# Tuning a minibinder against a CutC homolog

The target is a homolog of the copper homeostasis protein CutC from Strongyloidea nematodes, possibly just one domain of it. The binding site combines an exposed β-strand, a largely hydrophobic helix face beside it, and several charged side chains nearby.

Target sequence: MIRPRSGDFIYTGDEIDVMLEDLRAMKGIGVTGFVFGVLNSSGALDEANCCRLIQAARPLRCTLHRAFDLVKDWKTALELAAKLGFKAILTSGQAATAMDGARRLKKMQEAAEDRLQIMAGPLKLT

Starting binder sequence: MDPLEAFLNRMSPEDRERFLAIRERRREEGEYPTAEEIEEVMDIQAKLGYPHVVALPSPNPSDQ

A model of the two together, with the target as the first chain:
Amino acid sequence: MIRPRSGDFIYTGDEIDVMLEDLRAMKGIGVTGFVFGVLNSSGALDEANCCRLIQAARPLRCTLHRAFDLVKDWKTALELAAKLGFKAILTSGQAATAMDGARRLKKMQEAAEDRLQIMAGPLKLT
Amino acid sequence: MDPLEAFLNRMSPEDRERFLAIRERRREEGEYPTAEEIEEVMDIQAKLGYPHVVALPSPNPSDQ
């Protein structure tokens, strides 16, 4: 069975190469930034591959998408995202309810300070 | 043809209108797209075959 993309945001080296090719092609059409996210099998951001994508996107702004909601330790992932150069994180706050999510989002933005923006997204039911 | 126009022409008329509306709002306000706008662009781009890396509309294409 061949899958064209991973639903868990873990990508093979060949899939990362395709993402890099797509990113480079889209830079040429006059865009303001990119959105992506890569995880490893340990439940953390894939530092090496996120770095590759961010460097390929420079100087355009990168946003980490809802893959962030799947990490095991959001504080560690947030710090790594800032270190890597993401400027925003799209997240629902890693919570089952909107109220718990709102509290978590506030703490995430406090931890981020002015390094990156926490962007509140709606819960997705799939 | 302008590469952005070629990209837009691949979209359905409805999706193109949504994409351009986001660009116009960002042009007027000069801000990065909202979370809802990013989700909308992600949905549009998945239909075009770019679900893994999503490109966001520029409010001022001449600055890119």

The 64-residue binder has three helices and a short strand, which pairs with the target's strand from Thr32 to Val35. All structures and outcomes here are computed rather than measured, with each mutant's effect inferred from its modelled interface.

## Mutant 1

Is predicted binding lower or higher after L4M, V53I, V54T and S58N?

Prediction: Higher, so this mutant replaces the start as the running best.

Binder Ile53 offers a larger side chain to the target residues that surrounded valine: Met19, Leu23, Met26, Phe34 and Phe36. Met4 settles against target Ile29, which leucine only grazed, Asn58 adds contact with target Thr32, and Thr54 keeps the backbone hydrogen bond to target Val35. Fuller packing may explain the gain, though no mutation is isolated.

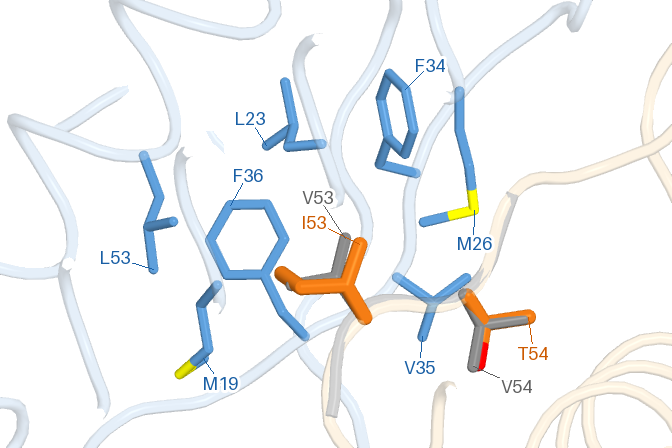
V53I and V54T, with old side chains gray, new ones orange, and target residues including Met26, Phe34 and Val35 blue. In every panel, a dashed line is a polar contact in that particular model; only those that persist from model to model count as bonds in the text.

## Mutant 2

Is the binder expected to bind better with E24R and Y32W?

Prediction: No, about the same, and neither is kept.

In a binder loop, Trp32 gives up tyrosine's hydrogen bond to target Thr63 but reaches target Thr32, perhaps an even trade. Binder position 24, in the second helix, has no lasting contact either way.

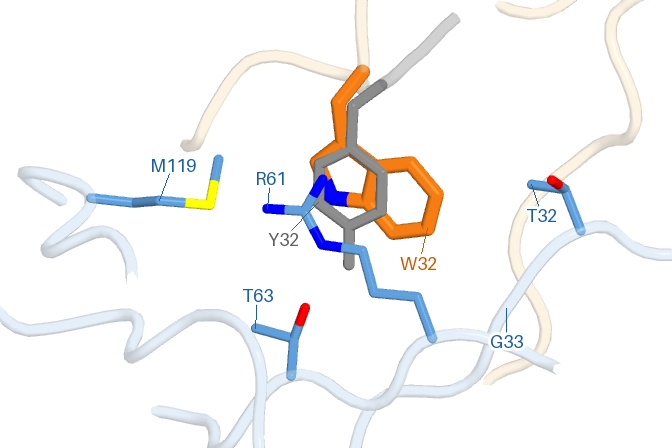
Y32W with target Thr32, Arg61, Thr63 and Met119.

## Mutant 3

If the binder carried A35F and M42Q, would its predicted hold be firmer?

Prediction: No, about as firm as before, so the running best stands.

Both lie in the binder's third helix. Phe35 trades alanine's contact with target Met119 for a broader patch including Arg66, Leu90 and Thr91, while binder Gln42 loosens methionine's contact with target His65. The effects may cancel, or both may be small.

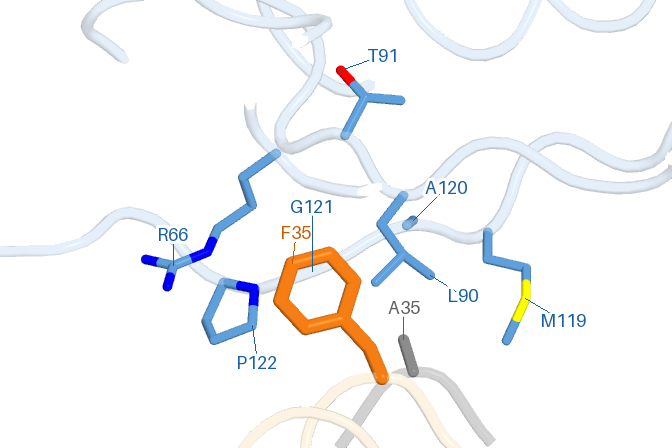
A35F with target Arg66, Leu90, Thr91 and Met119.

## Mutant 4

Is it true that Y32W and V41L would leave predicted binding unaffected?

Prediction: No, it would rise. Both carry forward.

Binder Trp32 again exchanges the bond to target Thr63 for contact with target Thr32. Position 41, in the binder's third helix, never steadily meets the target, but leucine suits helices better than valine and might stabilize the fold. The tie in mutant 2 points toward V41L, although E24R clouds that comparison.

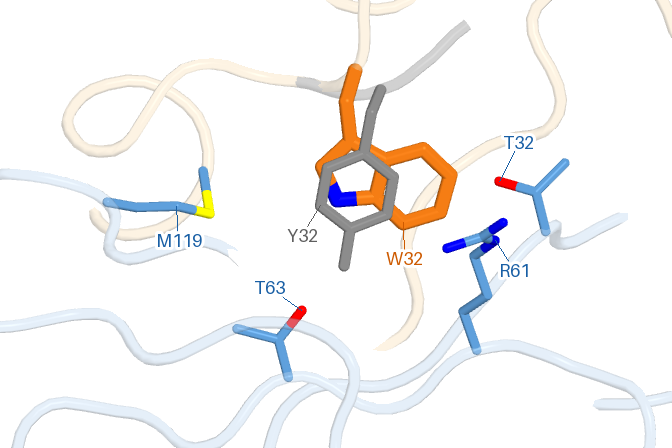
Y32W beside target Thr32, Arg61, Thr63 and Met119.

## Mutant 5

Is the mutant with N9A and R26M predicted to bind less or more avidly than the running best?

Prediction: Far more avidly. It becomes the running best.

The contacts do not explain this. Binder position 9 stays off the interface, position 26 only brushes target Thr32 before and after, and binder Trp32 even loses target Met119. Alanine and methionine may help the first two helices settle into a suitable shape.

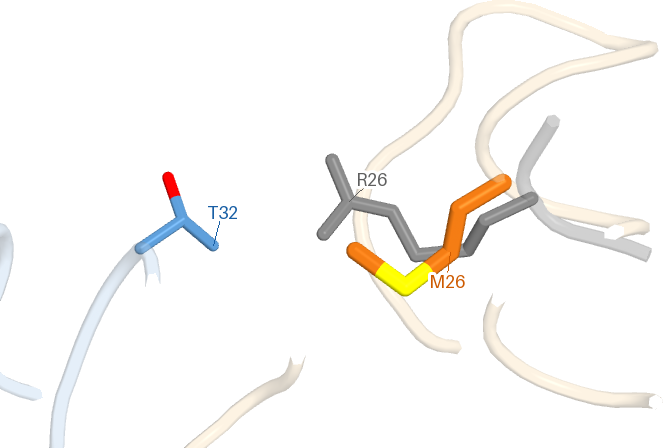
R26M with target Thr32.

## Mutant 6

Does the binder gain or lose predicted affinity with M42Y and T54W?

Prediction: It loses affinity, and both are dropped.

Binder residue 42 shifts from target His65 to Pro4, while Trp54 on the binder's strand keeps its backbone bond and leans on target Val35 and His65. Binder Ile53 loses target Met26, and Asn58 loses a backbone bond to target Gly30, suggesting that the added bulk nudges the strand.

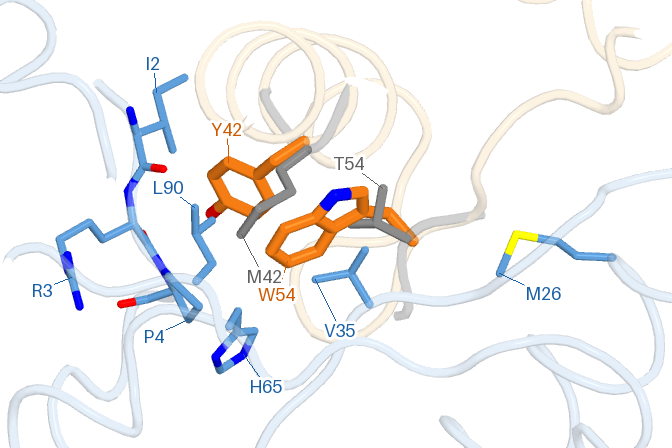
T54W and M42Y with target Pro4, Val35 and His65.

## Mutant 7

Is computed binding lower or higher after D43Q, I53R, L56A and Q64F?

Prediction: Much lower. None is kept.

Binder Arg53 abandons isoleucine's hydrophobic cluster for a salt bridge with target Asp22. Ala56 keeps its backbone bonds but loses leucine's packing against target Gly33 and Val35. Binder positions 43 and 64 make little or no contact, so lost nonpolar burial is the likeliest cause.

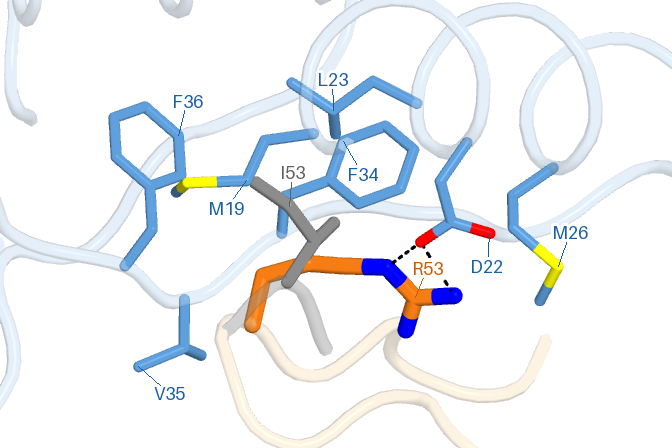
I53R with target Met19, Asp22, Leu23 and Phe34.

## Mutant 8

Is the binder predicted to bind better with F7I and M26L?

Prediction: No, worse, so the running best stays.

In the binder's first helix, Phe7 rests against target Ile29, which the shorter isoleucine scarcely reaches. Binder Leu26 also loses methionine's faint touch on target Thr32. Either change could be responsible.

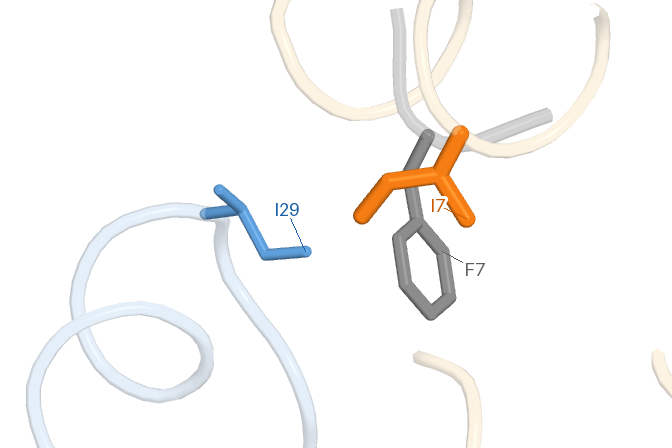
F7I with target Ile29.

## Mutant 9

Given I38L, K47E, Y50Q and I53V, would the modelled binder hold on more firmly?

Prediction: No, less firmly. All are discarded.

Binder Gln50 loses tyrosine's contacts with target Asp22 and Met26, and Leu38 keeps target Met119 but loses Val35. Binder Val53 meets the same neighbors with less bulk, while position 47 remains off the interface. Thinner packing at several places plausibly adds up.

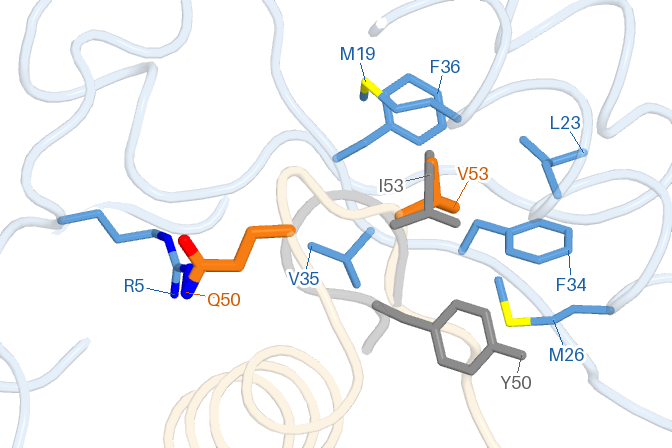
I53V and Y50Q with target Met19, Leu23, Met26 and Phe34.

## Mutant 10

Would L56Y and P57F leave predicted binding unaffected?

Prediction: No, it would drop, and neither is kept.

On the binder's strand, Tyr56 adds a hydrogen bond to target Thr32, and Phe57 lies against target Gly30 and Val31, which proline only skimmed. However, binder Glu39 and Met42 lose target Leu90 and His65, respectively. Accommodating the rings may displace the third helix.

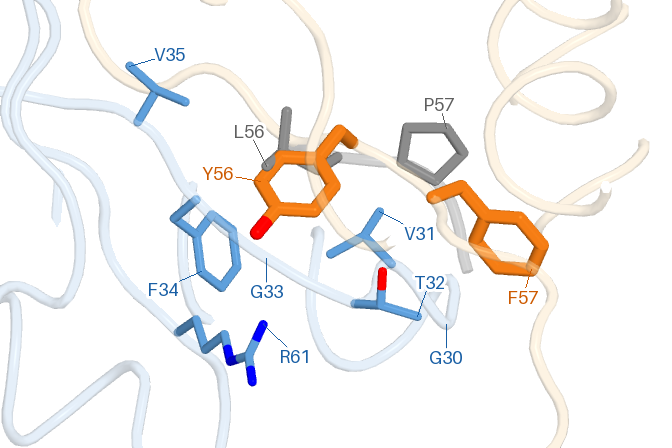
L56Y and P57F with target Gly30 through Val35 and Arg61.

## Mutant 11

With A35L and L56M, is the binder expected to bind less or more avidly?

Prediction: About equally avidly, leaving the running best in place.

Flexible and nonpolar, binder Met56 reproduces leucine's strand contacts. Leu35 sits closer than alanine against target Leu90 and Met119, but losses elsewhere, including binder Ile53's contact with target Met26, may offset that.

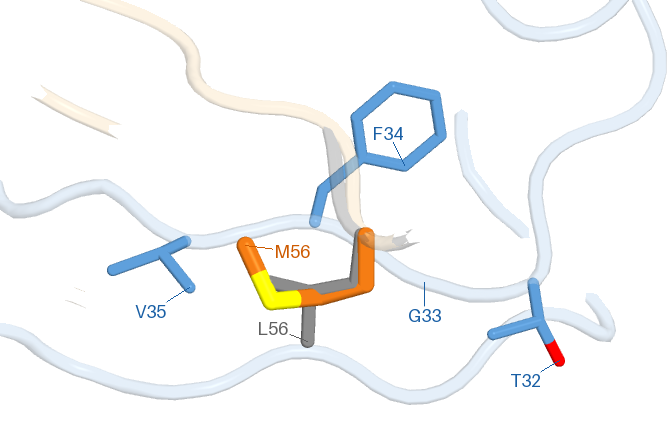
L56M with target Thr32 through Val35.

## Mutant 12

Is modelled affinity gained or lost with F7R and I53V?

Prediction: It is lost, and the mutant is set aside.

Binder Arg7 retains target Ile29 and reaches Met26, but brings a charge to those nonpolar side chains. Meanwhile, binder Val53 and Tyr50 both lose target Met26. Poorer hydrophobic cover for this target helix is a reasonable explanation.

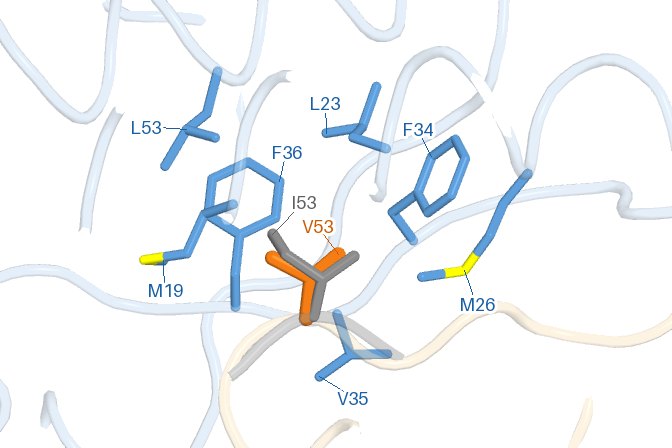
I53V with target Met19, Leu23, Met26, Phe34 and Phe36.

## Mutant 13

If the binder carried A35W, T54M, A55F and Q64W, would its computed grip be firmer?

Prediction: No, far less firm. None carries forward.

Binder Trp35 spreads across target Leu90 and its surroundings, Met54 adds packing with target Val35, and Phe55 reaches target Ile29. Position 64 stays free. Yet binder Ile38, Glu39 and Met42 lose target Val35, Leu90 and His65, respectively, so the larger side chains may pry the third helix out of place.

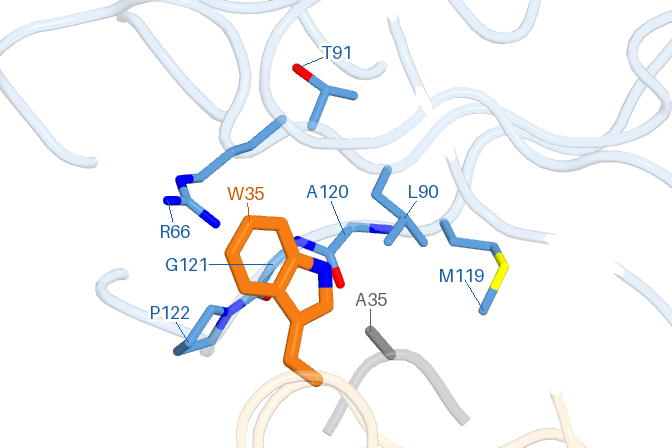
A35W with target Leu90, Thr91 and Met119 through Pro122.

## Mutant 14

Is it true that M42Q and Y50K would leave expected binding unchanged?

Prediction: No, it would fall, so both are dropped.

Binder Lys50 forms a salt bridge with target Asp22 but gives up tyrosine's contact with target Met26. Gln42 loosens its contact with target His65. Because M42Q was tolerated alongside A35F, suspicion falls more on the missing ring.

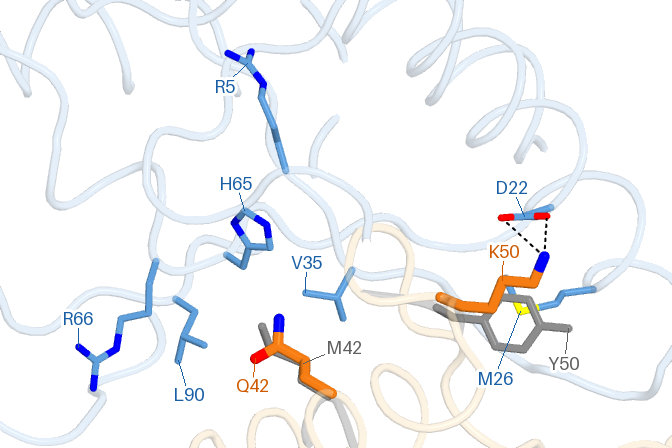
Y50K and M42Q with target Asp22, Met26 and His65.

## Mutant 15

Is the mutant with P3L, E39K, Y50F and N58D predicted to bind less or more avidly?

Prediction: Less avidly. The running best stands.

Binder Glu39 forms a salt bridge with target Arg66. Lysine removes it and puts a positive charge near target Lys124. The other mutated positions keep their contacts, making charge reversal the leading explanation, though it is not isolated.

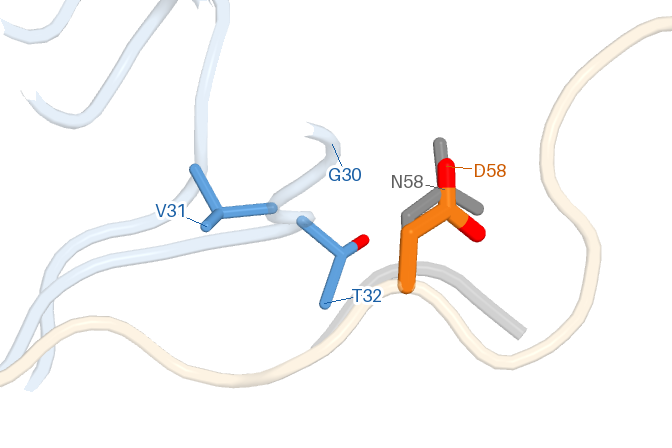
N58D with target Gly30, Val31 and Thr32.

## Mutant 16

Does the binder gain or lose computed affinity with F7L and L56Q?

Prediction: It loses affinity, and neither is kept.

Binder Leu7 only grazes target Ile29, where phenylalanine sat snugly. Gln56 preserves leucine's contacts but places a polar amide against target Gly33 and Val35. Both could cost something, as could binder Asn58's lost backbone bond to target Gly30.

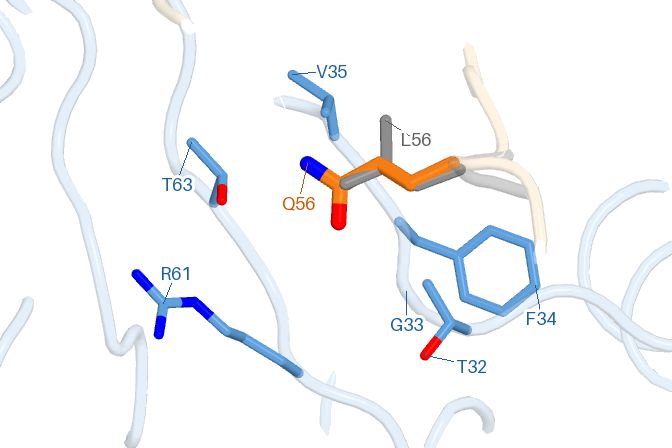
L56Q with target Thr32 through Val35, Arg61 and Thr63.

## Mutant 17

Is predicted binding lower or higher after P51A and L56F?

Prediction: Lower, so the running best remains.

Binder Ala51 loses proline's contact with target Arg5 and may make the loop before the strand floppier. Phe56 keeps leucine's contacts and adds target Phe34, but either fails to compensate or is itself too bulky.

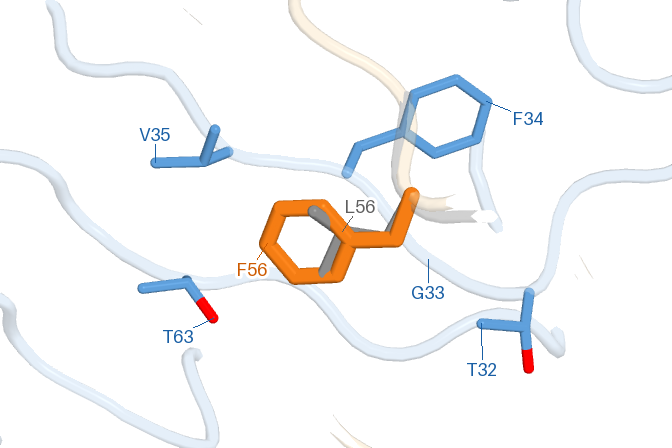
L56F with target Thr32 through Val35 and Thr63.

## Mutant 18

Is the binder expected to bind better with W32A and M42A?

Prediction: No, about the same. Neither is adopted.

Alanine removes binder Trp32's contacts with target Thr32 and Arg61, along with binder Met42's contact with target His65. These side chains appear to contribute little, despite sitting at the interface.

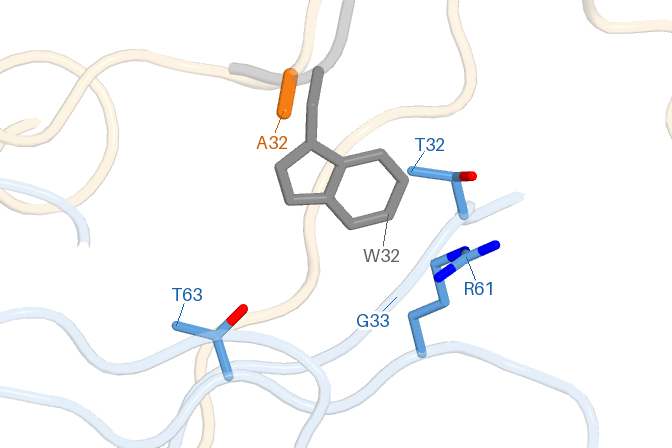
W32A with target Thr32, Gly33, Arg61 and Thr63.

## Mutant 19

Given F7M and Y50P, would the modelled binder hold the target more firmly?

Prediction: No, much less firmly, and both are discarded.

Binder Met7 loses target Ile29, and Pro50 leaves target Asp22 and Met26 for a glancing touch on Arg5. Binder His52 also loses its hydrogen bond to target Tyr11, suggesting that proline reshapes the loop.

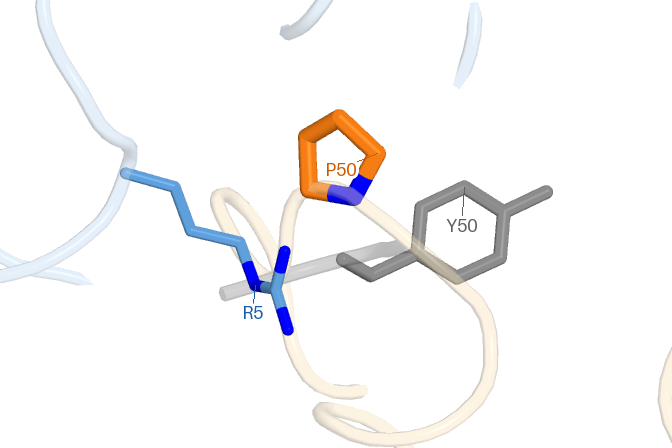
Y50P with target Arg5, the old binder overlaid on the new pose.

## What this target wants

The best design overall is mutant 5, predicted to bind far better than the start. It carries L4M, N9A, R26M, Y32W, V41L, V53I, V54T and S58N, and its interface is modelled with confidence.

Final binder sequence: MDPMEAFLARMSPEDRERFLAIRERMREEGEWPTAEEIEELMDIQAKLGYPHITALPNPNPSDQ

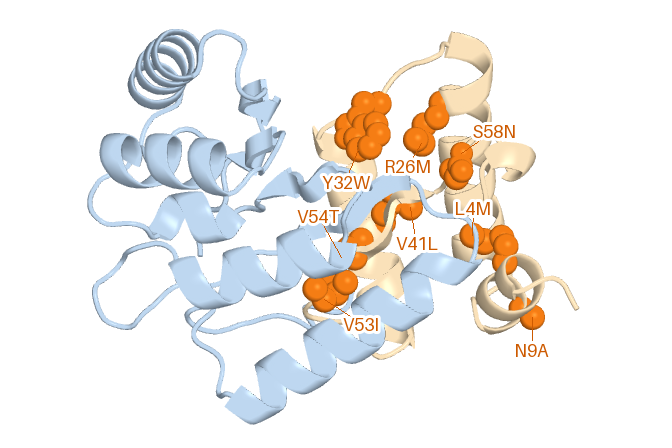
The final complex, with the target pale blue, the binder pale orange, and side chains that differ from the start as orange spheres.

Mutations always came in groups, so preferences at single positions are inferences. The predictions favor a paired strand flanked by hydrophobic packing. Binder positions 54, 56 and 58 supply backbone hydrogen bonds, with a small alanine at 55 and leucine or methionine at 56. Binder Ile53 fills the cluster around target Leu23 and Phe34.

Around that core, the predictions favor binder Phe7 against target Ile29, Tyr50 against target Asp22 and Met26, and an undisturbed loop through binder Pro51 and His52. On the third helix, they favor nonpolar Ile38 and acidic Glu39, the latter facing target Arg66. Binder Ala9, Met26 and Leu41 are worth keeping despite little or no contact, while positions 32 and 42 tolerate alanine.

They disfavor trading hydrophobic packing at binder positions 50 or 53 for a salt bridge, losing the ring at 7, placing a positive charge at 39, and crowding the strand with aromatic side chains.